A protein surface that mixes carboxylates, arginines and exposed aliphatic groups poses an awkward problem for a binder. Each charge that is buried loses water and needs a partner in return, while the nonpolar patches between the charges need close, shape-matched cover. The largely helical site studied here was such a surface. It belonged to a type II secretion system F family protein from an Armatimonadota bacterium, possibly a single domain of it.

The target sequence was: MTVSPTELDDFTRAFSSRVDSGESLTAVLGTLATTATNPTLSQAAADLVNDLRGGATLSQGMAKHPSVFDDEYRTVIRRGEATGRLDDALRILA

The starting binder was an antibody Fv: VH: EVQLVESGGGLVQPGGSLRLSCATSGYTFSNYRMHWMRQAPGKGLEWVAGIDPERGTTSHNQRFMDRFTISVDKSTSTAYMQMNSLRAEDTAVYYCARLKSDSVSSGIGALRVWGQGTLVTVSS VL: DIQMTQSPSSLSASVGDRVTITCRASQDILGVLNWYQQKPGKAPKLLIYYADILESGVPSRFSGSGSGTDYTLTISSLQPEDFATYYCQQRYGSPRTFGQGTKVEIK

A model of the two together, with the target as the first chain:
Amino acid sequence: MTVSPTELDDFTRAFSSRVDSGESLTAVLGTLATTATNPTLSQAAADLVNDLRGGATLSQGMAKHPSVFDDEYRTVIRRGEATGRLDDALRILA
Amino acid sequence: EVQLVESGGGLVQPGGSLRLSCATSGYTFSNYRMHWMRQAPGKGLEWVAGIDPERGTTSHNQRFMDRFTISVDKSTSTAYMQMNSLRAEDTAVYYCARLKSDSVSSGIGALRVWGQGTLVTVSS
Amino acid sequence: DIQMTQSPSSLSASVGDRVTITCRASQDILGVLNWYQQKPGKAPKLLIYYADILESGVPSRFSGSGSGTDYTLTISSLQPEDFATYYCQQRYGSPRTFGQGTKVEIK
């Protein structure tokens, strides 16, 4: 099932808000996996939890889901990771 | 191919009203945010407002918020801007533009596809 | 509002020249800056987004750089079709704002 721009935007806003409140990436993504109504987005979030637990970066995990997280999305995330500013990166995408 | 075509501009007296249209084609209208910009003669670009066509939610430059209202009609894939209480300083070319254009673009605010613009002249 | 100040306001250059245009933001915009080209009577055209990513179909002589408050658009070898006005635009803050423009004219 294709993820619409609106669905990705809702996901990203929720992601940004919960990261801003201080939750860990795996906790936030675990919650998003259960609350997302689009099954492709839910599965991508669940896969990202596993990738992070396995030592991959968020942008590396997102690269496995290019139909959800396109090149521009992943570039913003990667730059946020490289500078320690992932919260700002999520706000830019939201 | 993606196209945006503005219309509805013209000559209007101060205090008057106009409704601008932005007719779109070549893409799924509800998937992309739409923005209005303006450019006074010999001047730079200014952002006026934006709308999420899926939700109908809007964002406005506060200097115009009370006088300009934007909306969409999903059935005709058309965005509108209602301009009221027009003033001489509102004389400008008005553009509509779309935020994303293909799979390589995303939500960093880049305006990839623009219409040709429609001229609004406010003059007594 | 985040003010965007471009320098210079205008310049004259010859075909083949290297041209640089700067854009300064009144606060850190974290690279959320786009560059547009506008020719007389035409709508603006996206050149560079996110400070340094070249838009598809834009010639490689155009490049962007910068971070924080200071950003630069460079044309490595000016061509006749590059005579236009160039605008930077930030989207980090609301309202979205543009620089005042830099007009590039033929010498």

All structures were computed, and every change in binding was a prediction rather than a measurement. Binder residues are marked HC (heavy chain) or LC (light chain) and numbered sequentially along each chain, not by an antibody scheme; unmarked residues belong to the target. Each mutant was built from and compared with the template, the best design up to that point.

In the starting model, HC R55 formed salt bridges with D9 and D10, HC N31 rested on P5, and HC I108 met E72. LC Y50 lay across T75, V76 and R79, LC D52 paired with R79, and LC L30, V32 and R91 gathered around I92.

The first mutant, HC R55F with LC Y49N/R91V, gave a large predicted loss. It could not be placed reliably on the target. Phenylalanine in CDR-H2 had no charge to offer D9 and D10, and valine in CDR-L3 could not reproduce the arginine's hydrogen bond to the I92 backbone. Either may have mattered, as may the framework swap, although LC Y49 had made no steady contact.

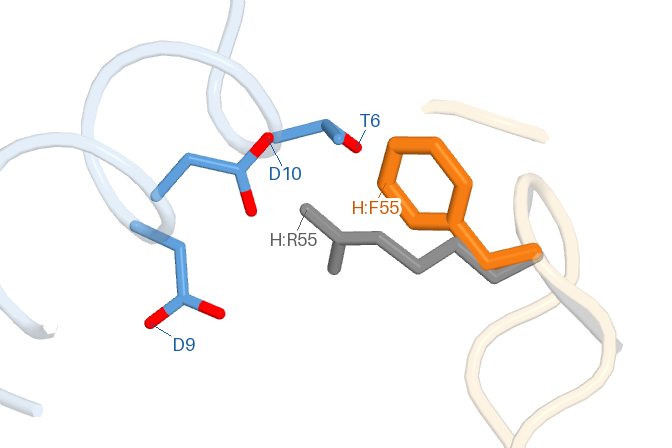
HC R55F, laid onto the template's pose near T6, D9 and D10, with the old side chain gray, the new one orange and target residues blue. Here and below, any dashes link polar atoms that lie close in one sampled model; a bond that most other predictions lack is treated as absent in the text.

With HC R55K/S106E, predicted binding was stronger. Lysine kept the salt bridge to D10 but gave up D9, while position 106 in CDR-H3 had no steady contact as either serine or glutamate. The contacts therefore did not explain the gain, though they showed that lysine could serve beside these aspartates. This mutant became the template.

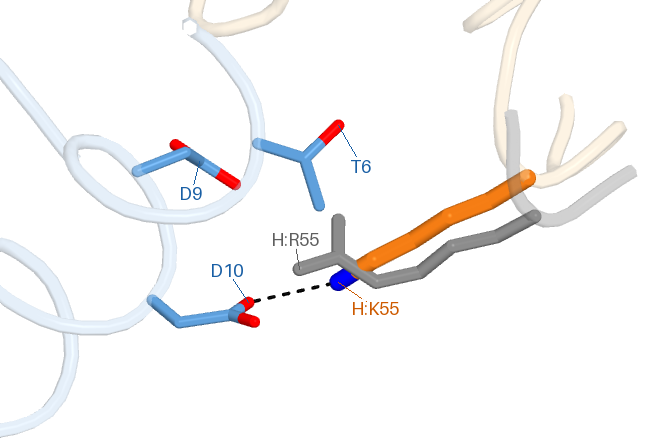
HC R55K beside T6, D9 and D10.

HC I108V with LC D28A/Y92L was predicted to be tolerated, ranking about level. Valine kept the backbone hydrogen bond to E72 but lost the isoleucine's snug fit against E72 and V76. Alanine in CDR-L1 gave up a salt bridge with R85, and leucine in CDR-L3 only grazed I92, which the tyrosine had covered. These contacts seemed dispensable, and the template was retained.

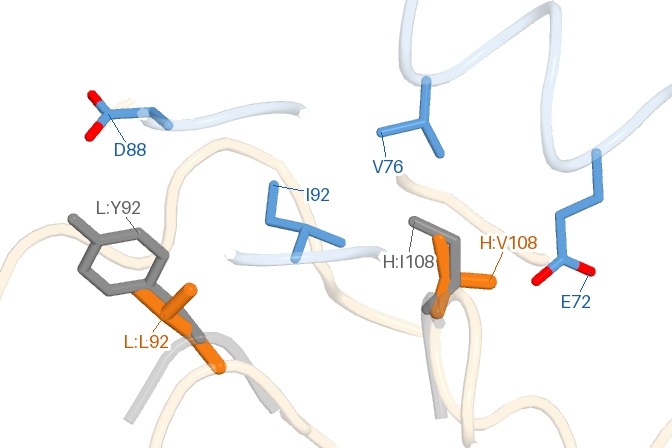
HC I108V and LC Y92L with E72, V76, D88 and I92.

The combination of HC K55V/I108Y and LC D52T ranked far lower. No dependable complex emerged. The swaps removed the charges that had paired HC K55 with D10 and LC D52, in CDR-L2, with R79, and put a bulky ring where isoleucine had fitted against E72 and V76. Lost ion pairs and crowding were both plausible causes.

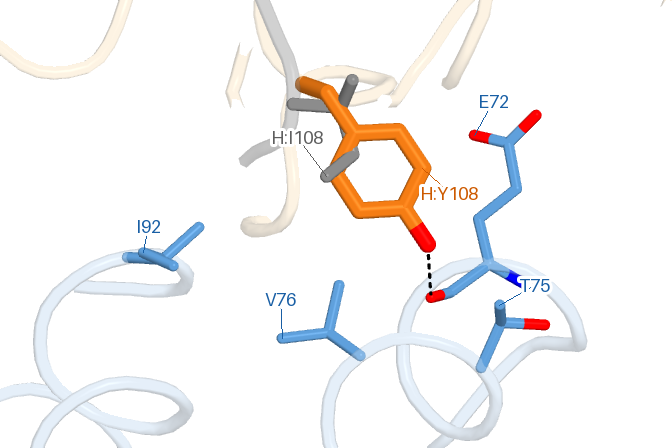
HC I108Y among E72, T75, V76 and I92.

For HC N31Y with LC D28P/Y50K, the predicted effect was strongly negative. The binding mode became uncertain. LC Y50 had spread its ring over T75, V76 and R79, with a backbone hydrogen bond to R79; lysine would offer less surface and bring like charge toward that arginine. The proline also removed the partner of R85, and the tyrosine in CDR-H1 enlarged the residue beside P5, so no single cause could be assigned.

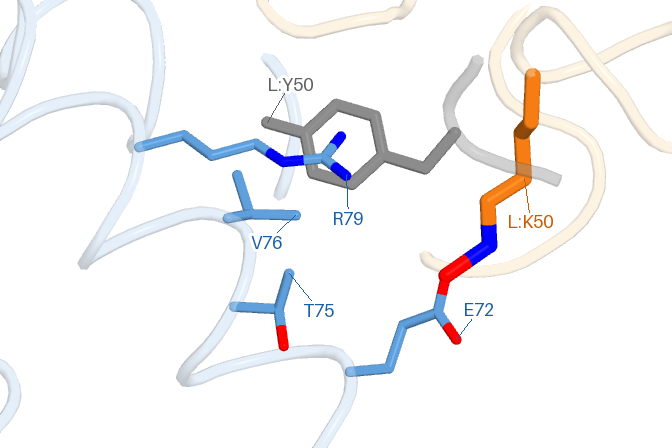
LC Y50K near E72, T75, V76 and R79.

HC V104R/G107P, both in CDR-H3, left predicted binding essentially unchanged. The binder nevertheless shifted. Valine had leaned on D9, whereas arginine hydrogen-bonded to D70 through a backbone group, and proline settled against E72, V76 and L93 where glycine had made only glancing contact. The loop gained further contacts with E72 and T75, but HC N31 left P5, HC K55 left D10 and HC S105 left D9. One set of interactions had apparently been traded for another, and the template stayed.

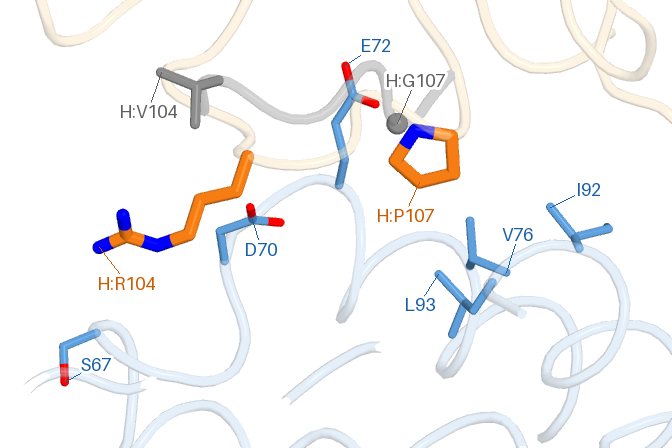
HC V104R/G107P with D70, E72, V76, I92 and L93, the old binder laid onto the new pose.

Predicted binding was weaker for HC S105Y with LC Y50N. The serine had touched D9 and hydrogen-bonded to the L93 backbone; tyrosine instead reached L8, D70, Y73 and L93, with a hydrogen bond to D70. LC N50 hydrogen-bonded to R79 and still touched T75, but no longer lay against V76 or R79. LC L30 moved from D88 toward R79 and A89, and HC D52 came near the like-charged D9. The new contacts apparently did not repay these disturbances.

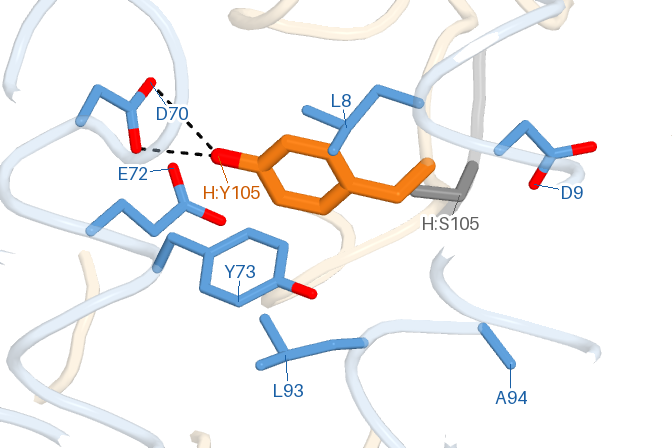
HC S105Y among L8, D9, D70, Y73 and L93.

HC N31M/S105N/G107N was predicted to be severely damaging. No trustworthy pose was found. Besides changing the contact with P5, the mutant put larger amides at two small CDR-H3 positions close to L93. It may have disrupted the serine's hydrogen bond or a loop shape that suited glycine.

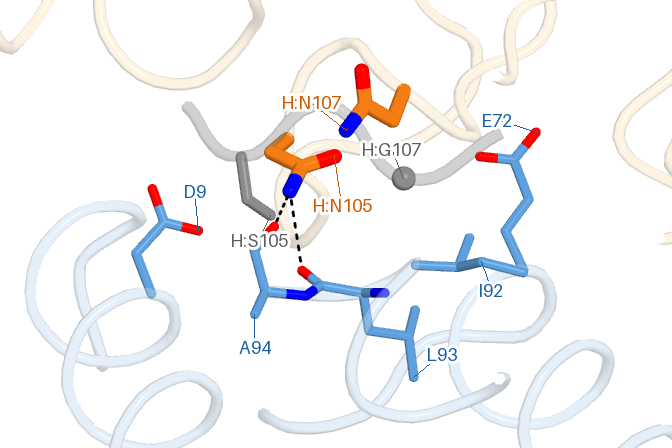
HC S105N/G107N near D9, E72, I92 and L93.

A large predicted loss accompanied HC G107S/L111F with LC L30G. Here too the complex was poorly defined. Glycine stripped away the CDR-L1 side chain that had rested on R85 and D88. HC G107 had only brushed the target and HC L111 had made no steady contact, so those swaps may have acted through the shape of CDR-H3, if at all.

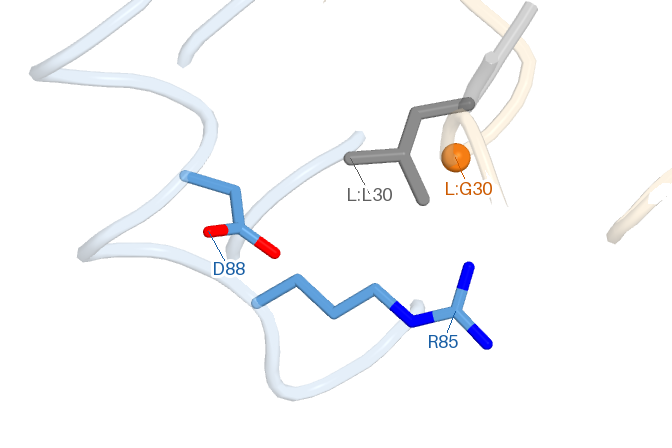
LC L30G beside R85 and D88.

HC K100R/S101D/D102R, a run of adjacent CDR-H3 swaps, produced a large predicted gain. HC R100 formed a salt bridge with E72, which lysine had scarcely reached. HC R102 lay against P5 and hydrogen-bonded to the V3 backbone, where aspartate had only skimmed P5. Arginine's reach and several hydrogen-bond donors probably suited both places. There were apparent costs: HC D101 exchanged the serine's hydrogen bond to E72 for like-charge proximity to D70 and E72, HC D52 approached D9, and HC S105 lost contact with D9. All three swaps entered the template.

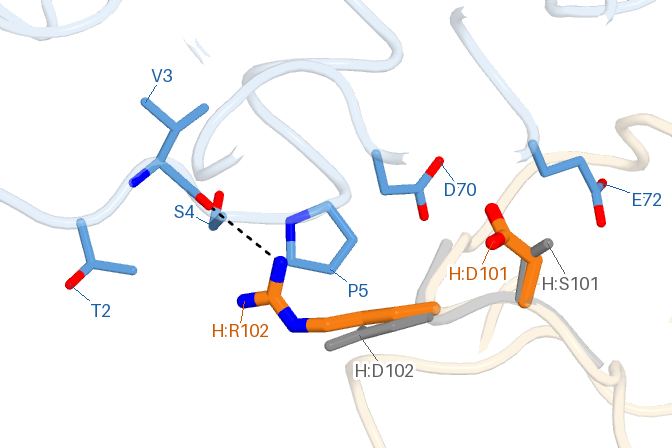
HC S101D/D102R with V3, P5, D70 and E72.

The mutant HC K55R/S103R ranked higher. The restored HC R55 bridged D9 as well as D10, although it lay close to the like-charged R13. Serine 103 of the HC had hardly touched P5, but arginine there paired with E72 and hydrogen-bonded to the L93 backbone, while HC R100 lost its bridge to E72. Because the opposite swap at 55 had also been part of a gain, HC R103 was the likelier contributor. Both swaps were carried forward.

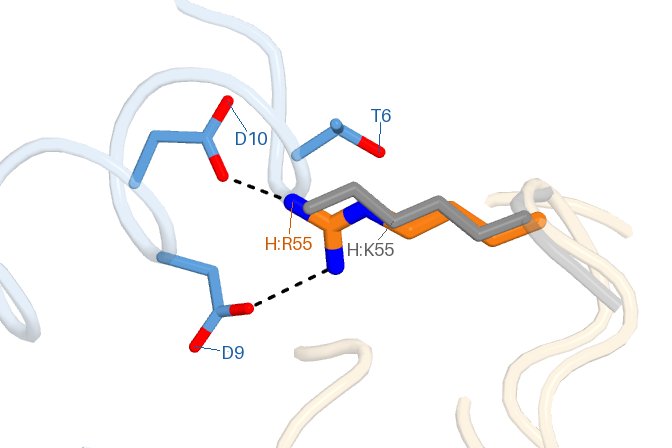
HC K55R beside T6, D9 and D10.

With HC R103I and LC I53S, predicted binding was much weaker. The pose could no longer be established. Isoleucine could supply neither the salt bridge to E72 nor the hydrogen bond to L93. LC I53, in CDR-L2, had been only marginally in contact with T75 and R79, which pointed toward the HC swap without proving it responsible.

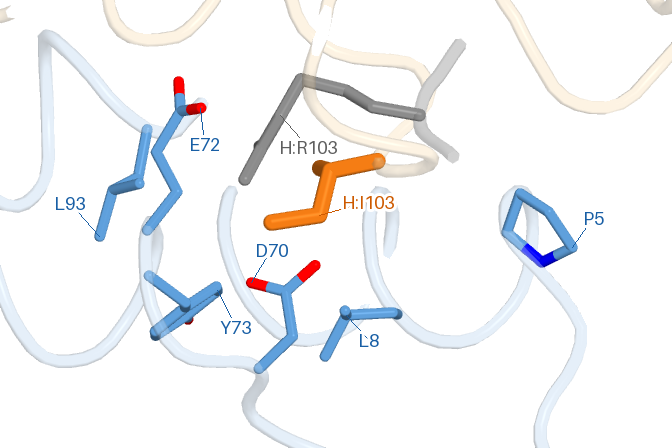
HC R103I among P5, D70, E72, Y73 and L93.

HC R103L with LC R91Y ranked far below the template. Again no reliable complex was obtained. Both swaps removed arginines that had hydrogen-bonded to the target backbone, at L93 and I92 respectively. Serine had been workable at HC 103, so the trouble there may have included placing a branched hydrocarbon beside carboxylates.

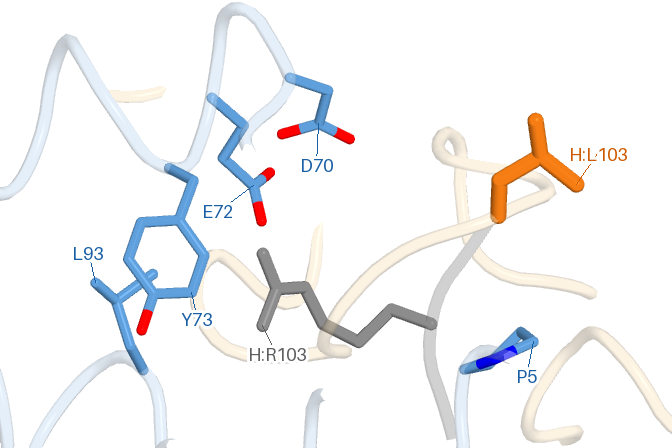
HC R103L, laid onto the template's pose near P5, D70, E72 and L93.

The predicted effect of HC G107N with LC Y50D was sharply negative. The binder had no well-defined placement. Aspartate might seem a natural partner for R79, but it could not cover T75 and V76 as the ring had. Asparagine meanwhile added bulk where glycine passed close to E72 and I92. Proline had been accommodated there in a shifted pose, so glycine was not an absolute requirement.

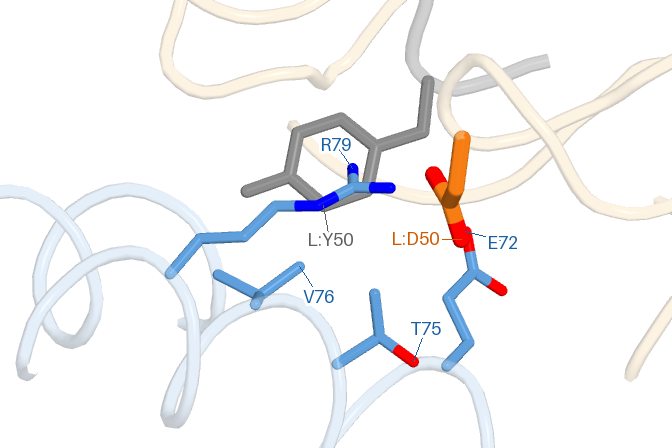
LC Y50D near E72, T75, V76 and R79.

HC N31D/D101S with LC D28E was predicted to be advantageous. HC S101 recovered its hydrogen bond to E72 and removed a carboxylate from beside D70 and E72. HC R100 regained its bridge to E72, and HC S105 hydrogen-bonded to D9. HC D31 touched P5 as asparagine had, and LC E28 lost the bridge to R85. Relief of repulsion at 101 was the most plausible explanation, and the mutant became the template.

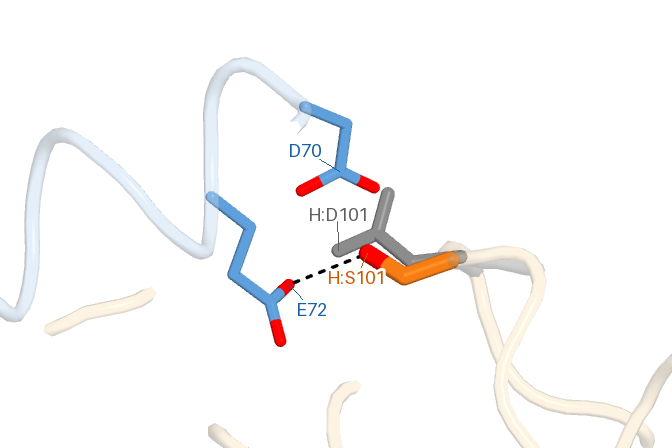
HC D101S beside D70 and E72.

HC R55G/R100Y/S101N brought a heavy predicted loss. Glycine abandoned D9 and D10, tyrosine merely rested on E72 where arginine had bridged D71 and E72, and asparagine lost the serine's hydrogen bond. HC D31 and R102 also parted from P5, and HC R103 lost its hydrogen bond to L93. Removing the ion pairs seemed to loosen the wider HC interface.

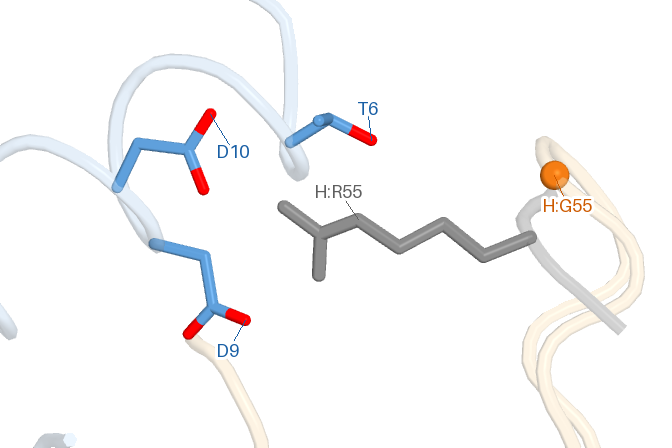
HC R55G beside T6, D9 and D10.

For HC S101D with LC R91M, predicted binding was far weaker. Aspartate again faced D70 and E72, and HC R100 lost its bridge to E72. Methionine made no steady contact in place of the hydrogen bond to the I92 backbone. Since earlier templates had carried HC D101, the LC swap probably accounted for part of the loss.

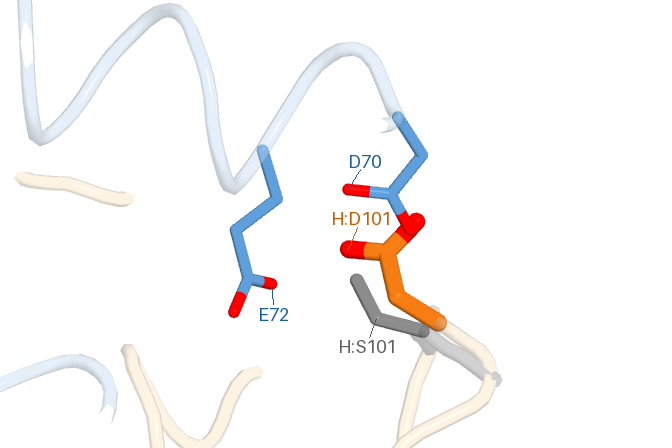
HC S101D beside D70 and E72.

The best design overall carried HC N31D/K100R/D102R/S103R/S106E and LC D28E, with HC R55 and S101 back at their original identities. It ranked far above the start, and its interface was predicted with confidence.

Its sequence was: VH: EVQLVESGGGLVQPGGSLRLSCATSGYTFSDYRMHWMRQAPGKGLEWVAGIDPERGTTSHNQRFMDRFTISVDKSTSTAYMQMNSLRAEDTAVYYCARLRSRRVSEGIGALRVWGQGTLVTVSS VL: DIQMTQSPSSLSASVGDRVTITCRASQEILGVLNWYQQKPGKAPKLLIYYADILESGVPSRFSGSGSGTDYTLTISSLQPEDFATYYCQQRYGSPRTFGQGTKVEIK

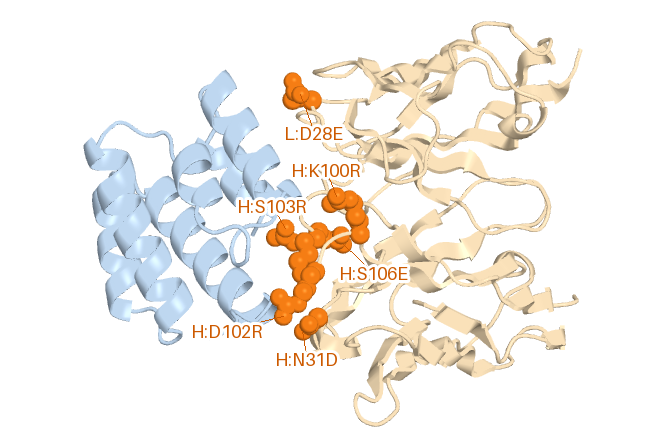
The final complex, with the target pale blue, the binder pale orange and the side chains that differ from the start as orange spheres.

Taken together, the predictions favored positive charge facing the target's acidic residues: arginine or lysine at HC 55 for the D9 and D10 region, and arginine at HC 100 for D71 and E72. They favored arginines at HC 102, HC 103 and LC 91 as donors to the backbone of V3, L93 and I92, and small hydroxyl side chains at HC 101 and 105. The best design also kept the ring of LC Y50 over T75, V76 and R79, LC D52 opposite R79, and aliphatic residues at LC 30, LC 32 and HC 108.

The changes to avoid were uncharged residues at HC 55, hydrophobic replacements for the HC 103 and LC 91 arginines, a carboxylate beside D70 and E72, loss of the LC Y50 ring, and asparagine or serine at HC 107. Because the swaps always came in groups, these preferences were inferred from recurring patterns and were not established for any one position alone.